# Fitting a minibinder to citrate lyase holo-[acyl-carrier protein] synthase

The surface this binder covers centres on a helix that mixes hydrophobic and charged side chains, flanked by loops, strands and a second helical patch. It belongs to citrate lyase holo-[acyl-carrier protein] synthase from Hathewaya histolytica.

Target sequence: MWRRLSLVIPHIRIMYSAEDVLNAREYRVSFQEDLIEEYKETLVVMRVNYPGIEKDNRLTRDIIGIMKEEVYKIFQADILFSKEDFTAEGPLVFWVIKGDSLKIKKTTVDIEETHILGRTLDIDVYNALGNSLSRSDIGYDKRVCFLCNEYAHLCVRSKKHNIKSIIDFIENRYEKYINMEKVHDDK

Starting minibinder, 64 residues: MRELTAAERFERRRRRLFGSDDDYYDFLGQAVDLARDGDSSVLRRLLRRLYGEDDAQAVFDALV

All structures and binding outcomes here are computer predictions, not measurements. Each mutant is made from the current lead, the best design so far, and compared with it. Residues belong to the binder unless marked as the target's.

## 1. What do G19I, F27E and G29Y do to the starting design?

Predicted affinity decreases. F27, in helix 2, rests against target A18, V21 and L22, whereas E27 leaves this hydrophobic patch for a salt bridge with target R25. In the first loop, I19 adds packing against target R28, R47 and D122, while Y29 in helix 2 finds no lasting partner. Losing the aromatic packing probably outweighs these gains.

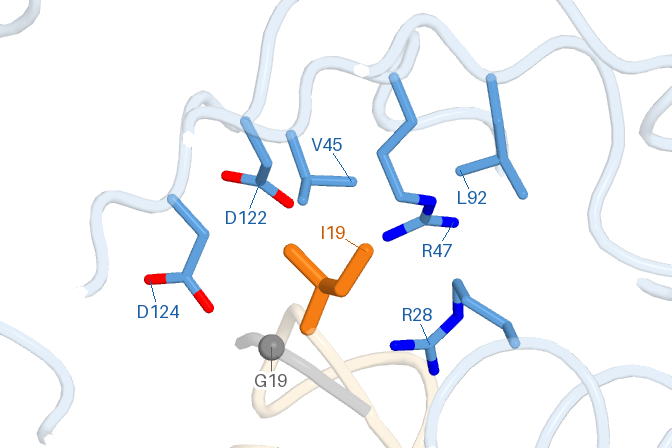
G19I beside target R28, R47 and D122, with the old residue in gray, the new one in orange and the target's residues in blue. The close-ups each come from a single predicted structure, whose polar contacts are dashed; the discussion ignores those that don't recur across predictions.

## 2. How does the design respond to F18N and S20H?

This mutant scores far below the starting design. Both positions lie in the first loop, where F18 leans on target R25 and hydrogen-bonds through its backbone to target R47, and S20 hydrogen-bonds to target D122. The mutant cannot be placed reliably, so lost packing or crowding by histidine are only possible explanations.

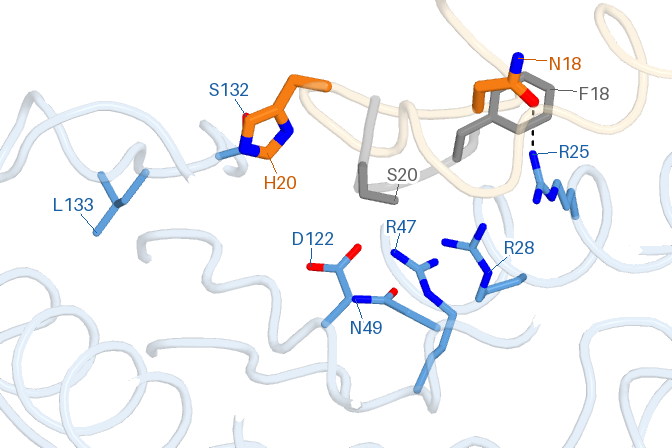
F18N and S20H near target R25, R47 and D122.

## 3. What follows from L17E with D26S?

The pair is predicted to be severely damaging. L17, at the end of helix 1, lies against target R25, E26 and V29. D26 in helix 2 contacts target P51, the backbone of target G52 and the charge of target K55. No dependable pose emerges, but glutamate could repel target E26, and serine cannot keep the salt bridge.

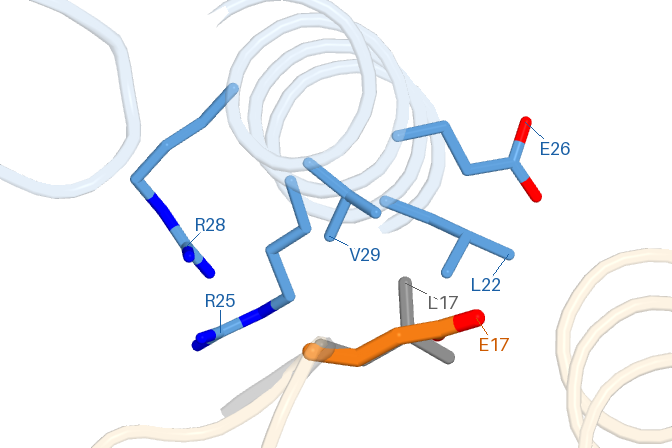
L17E, overlaid on the earlier pose, beside target R25, E26 and V29.

## 4. How do L17V and D22N fare?

Predicted affinity is lower than at the start. V17 only grazes target R28 and V29, suggesting that the shorter, branched side chain cannot reach the surface leucine covers. In helix 2, N22 likewise loosens the contact D22 makes with target V156. Either loss could matter.

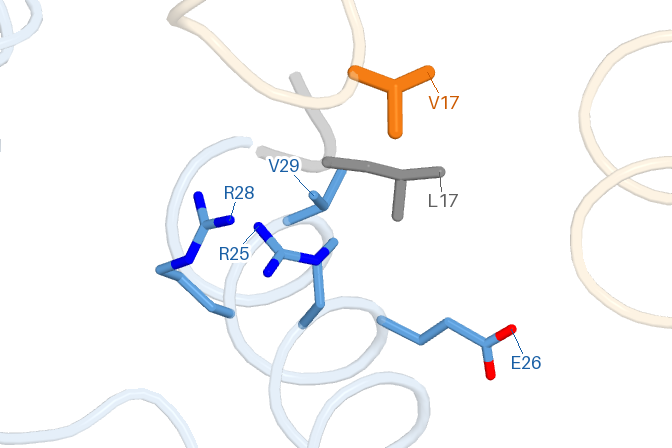
L17V with target R25, E26, R28 and V29.

## 5. What is the effect of L17W and D21H?

Predicted affinity decreases sharply. W17 keeps contact with target E26 and V29 and reaches target L22, but binder L46 loses its hold on that same leucine. In helix 2, H21 gives up the packing of D21 against target H153. The large indole may displace existing packing, although its effect is not isolated.

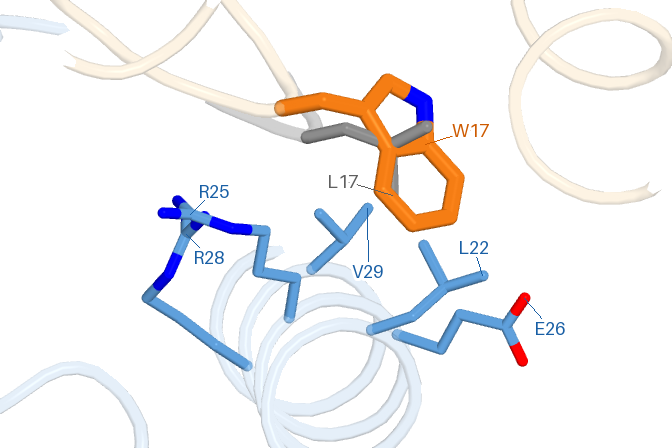
L17W among target L22, R25, E26 and V29.

## 6. Where do R16K, G19R and D23Y leave the design?

The mutant scores far below the starting design and has no trustworthy pose. Originally, R16 in helix 1 pairs with target E33, and D23 in helix 2 pairs with target R25 and R47. Tyrosine removes that negative charge, while R19 adds a positive one near target R47. Together they plausibly clash with the charge of this arginine-rich surface.

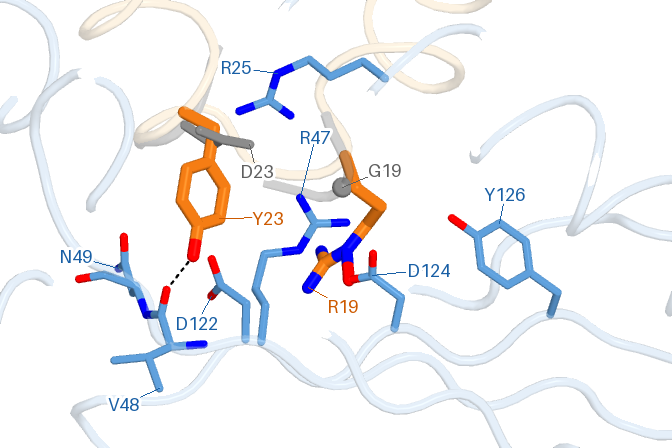
D23Y and G19R near target R25, R47 and D124.

## 7. What happens with F18M, D21E and R45Y?

The combination is predicted to be strongly damaging. R45 in helix 3 forms salt bridges with target E19 and E26, hydrogen-bonds to target N23 and lies across target L22. Y45 still meets target L22 and E26 but cannot pair charges. M18 stays on target R25, E21 leaves target H153, and the binder shifts. The lost salt bridges are a likely contributor.

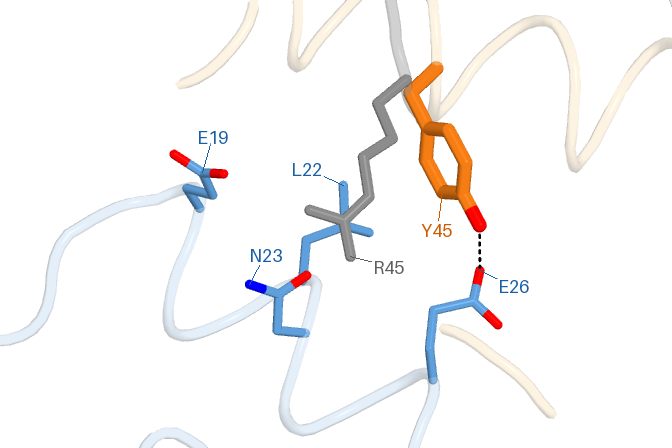
R45Y facing target E19, L22, N23 and E26.

## 8. How do Q30W and D37A affect predicted binding?

Predicted affinity increases, and this mutant becomes the current lead. Both positions are in helix 2. Q30 touches target G52 and I53, whereas W30 keeps target I53 and extends over target S17, A18 and V21. Position 37 makes no lasting contact in either form. Broader hydrophobic coverage is a reasonable explanation, though a contribution from D37A cannot be excluded.

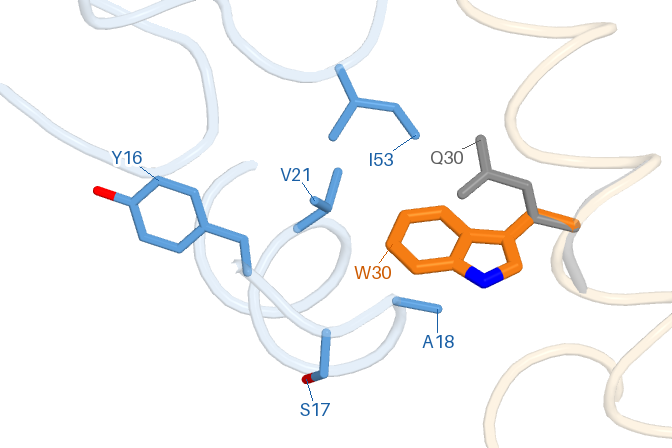
Q30W beside target S17, A18, V21 and I53, with the old binder overlaid on the new pose.

## 9. What comes of F27Q with W30Q?

The mutant scores below the current lead. Q27 still touches target L22, but exchanges the ring's other packing for hydrogen bonds to target R25 and the backbone of target A18. Q30 retains only target I53. New hydrogen bonds, here and elsewhere, apparently do not compensate for removing both aromatic rings.

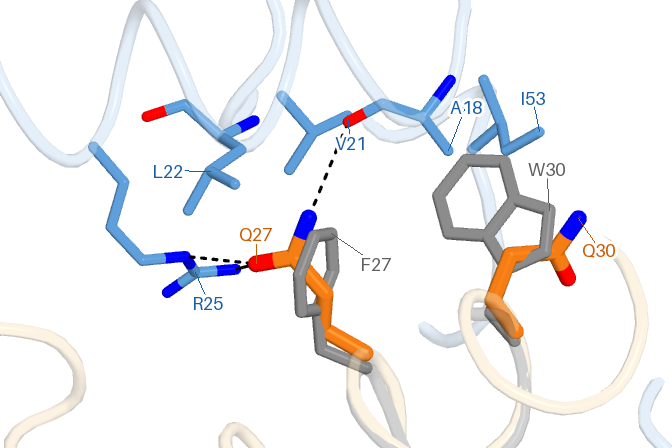
F27Q and W30Q near target A18, L22, R25 and I53, with the old binder overlaid on the new pose.

## 10. How does a mutant with L17D, R45F and R49V compare?

Its predicted affinity is much lower, and its placement is uncertain. Aspartate puts a negative charge where L17 meets target R25 and E26, and phenylalanine cannot reproduce the polar contacts of R45. R49 in helix 3 only brushes the target, so the other two mutations are the likelier causes.

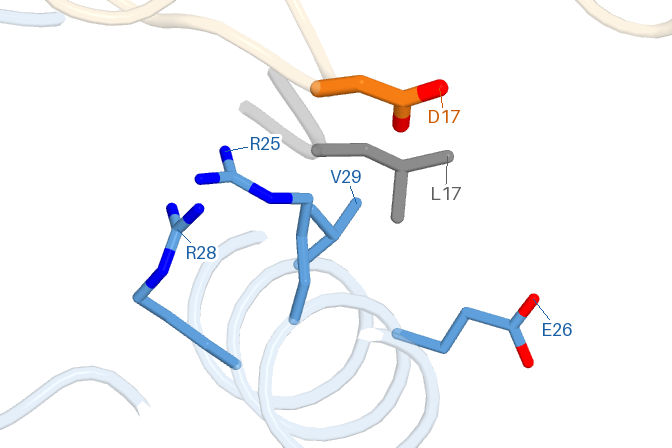
L17D beside target R25, E26, R28 and V29.

## 11. What do D22A and G29Q bring?

The pair is predicted to be advantageous, and both mutations join the current lead. In the preceding lead, D22 merely skims target K159, whereas A22 settles against target V156. A methyl group plausibly suits that valine better than a carboxylate does. Position 29 has no persistent target contact before or after, so contacts do not explain any part it plays.

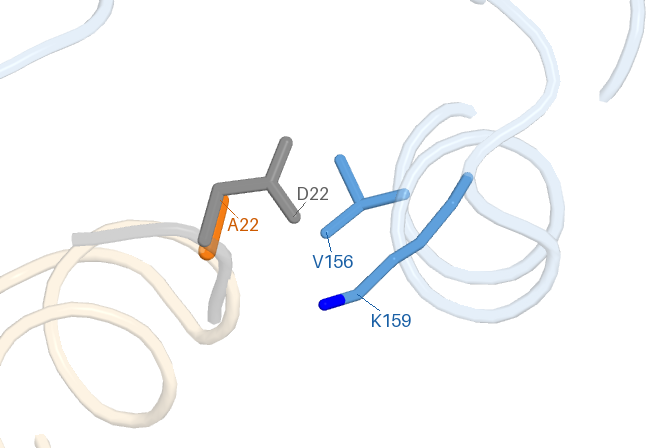
D22A with target V156 and K159.

## 12. What is the result of R45H and L46R?

Predicted affinity decreases steeply. These helix 3 neighbours both cover target L22 in the current lead, and the mutant yields no reliable pose. Histidine, shorter and mostly neutral, is unlikely to bridge target E19 and E26, while R46 brings charge to a hydrophobic contact.

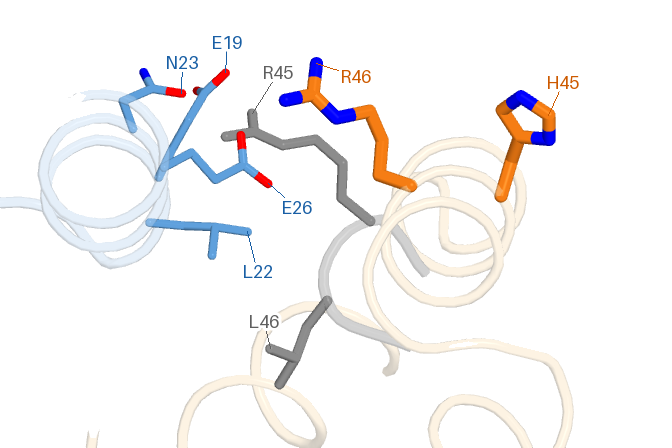
R45H and L46R, overlaid on the earlier pose, near target E19, L22 and E26.

## 13. How do R12A, F27M and S40T perform?

This mutant scores below the current lead. M27 keeps target A18 and V21 but loses target L22. A12 in helix 1 drops a glancing contact with target G130 and N131, and position 40 in helix 3 has no stable partner either way. Hydrophobicity alone may be insufficient at position 27, where the ring spans more of the patch.

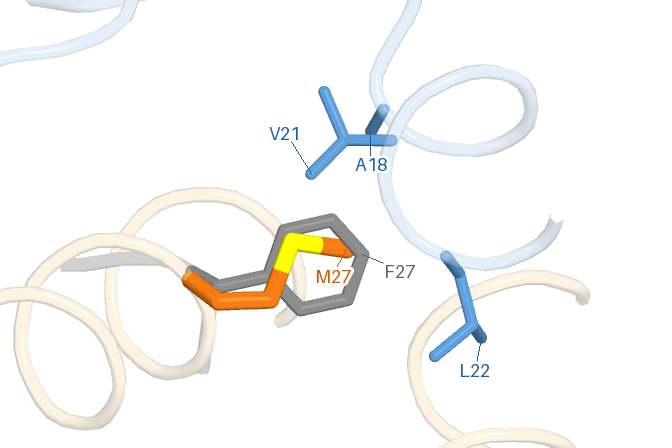
F27M against target A18, V21 and L22.

## 14. What changes with R12K, D23E and R45I?

Predicted affinity is lower than the current lead's. I45 lies against target A18, E19 and L22 without arginine's salt bridges. E23 keeps target R25, loses target K55 and hydrogen-bonds to target Y126, but approaches the like charge of target D124. K12 makes no lasting contact. The binder also shifts and R16 loses contacts, so the cost may be spread across the interface.

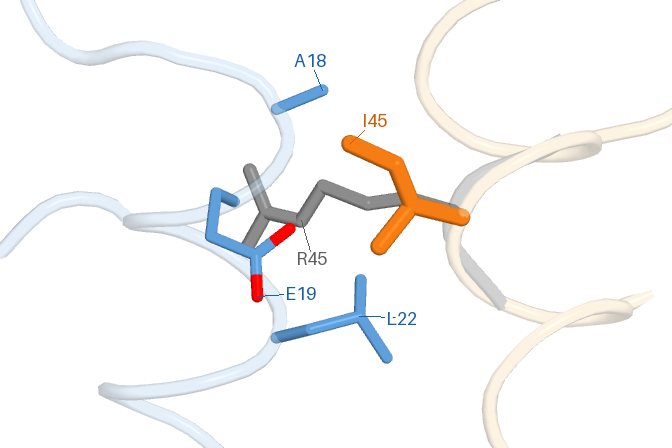
R45I beside target A18, E19 and L22, with the old binder overlaid on the new pose.

## 15. How does the design respond to G19P, D26E and D54E?

The mutant scores above the current lead and replaces it. P19 rests against target R47, where glycine has no stable contact, and may also stiffen the loop. Binder E26 hydrogen-bonds to the backbone of target G52, a contact that D26 makes at the start but lacks in the preceding lead. Position 54 in helix 4 shows no consistent contact either way. The individual contributions remain unresolved.

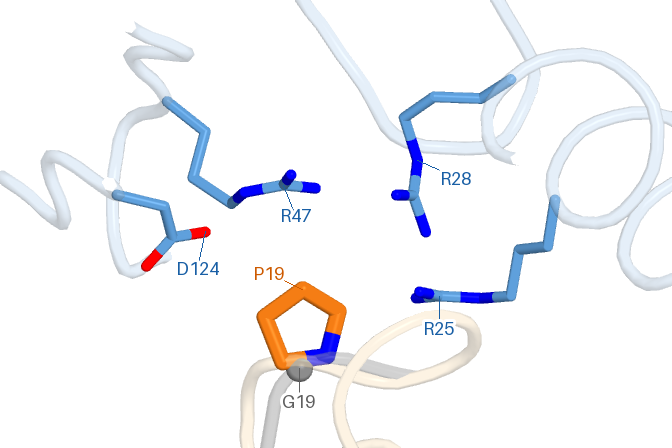
G19P near target R25, R28, R47 and D124.

## What this target wants from a binder

The best design overall is mutant 15, which carries G19P, D22A, D26E, G29Q, Q30W, D37A and D54E. It scores far above the starting design, and its interface is modelled with confidence.

Final sequence: MRELTAAERFERRRRRLFPSDADYYEFLQWAVDLARAGDSSVLRRLLRRLYGEEDAQAVFDALV

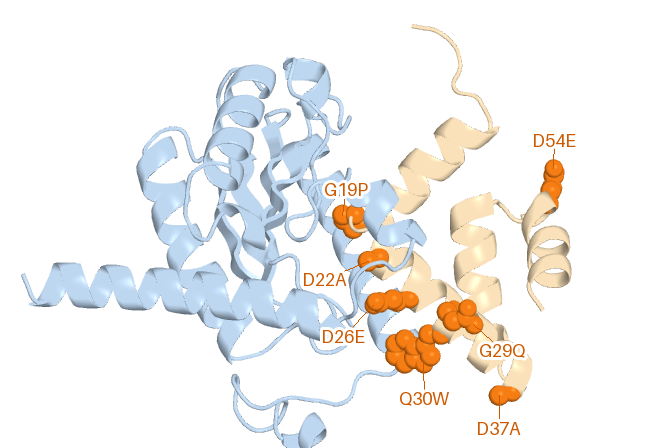
The final complex, with the target in pale blue, the binder in pale orange and side chains that differ from the start as orange spheres.

Every mutant combines mutations, so preferences at single positions are inferences. The predictions favor hydrophobic cover along the target's central helix: leucine at 17, aromatic rings at 27 and 30 around target A18, and nonpolar V42 and L46 alongside. They also favor matched charges, with arginine at 45 bridging target E19 and E26, and aspartate at 23 pairing with target R25 and K55.

Around this core, R16 lies on target V29, F18 on target R25, and Y25 hydrogen-bonds to target R157. The favored design adds proline at 19, a small nonpolar residue at 22 and a glutamate at 26 that reaches the target's backbone.

The predictions argue against shrinking, enlarging or charging L17, removing the rings of F18 or F27, replacing D23 or R45, and introducing positive charge at 19 or 46. New contacts seem to help most when the existing packing and central salt bridges stay in place.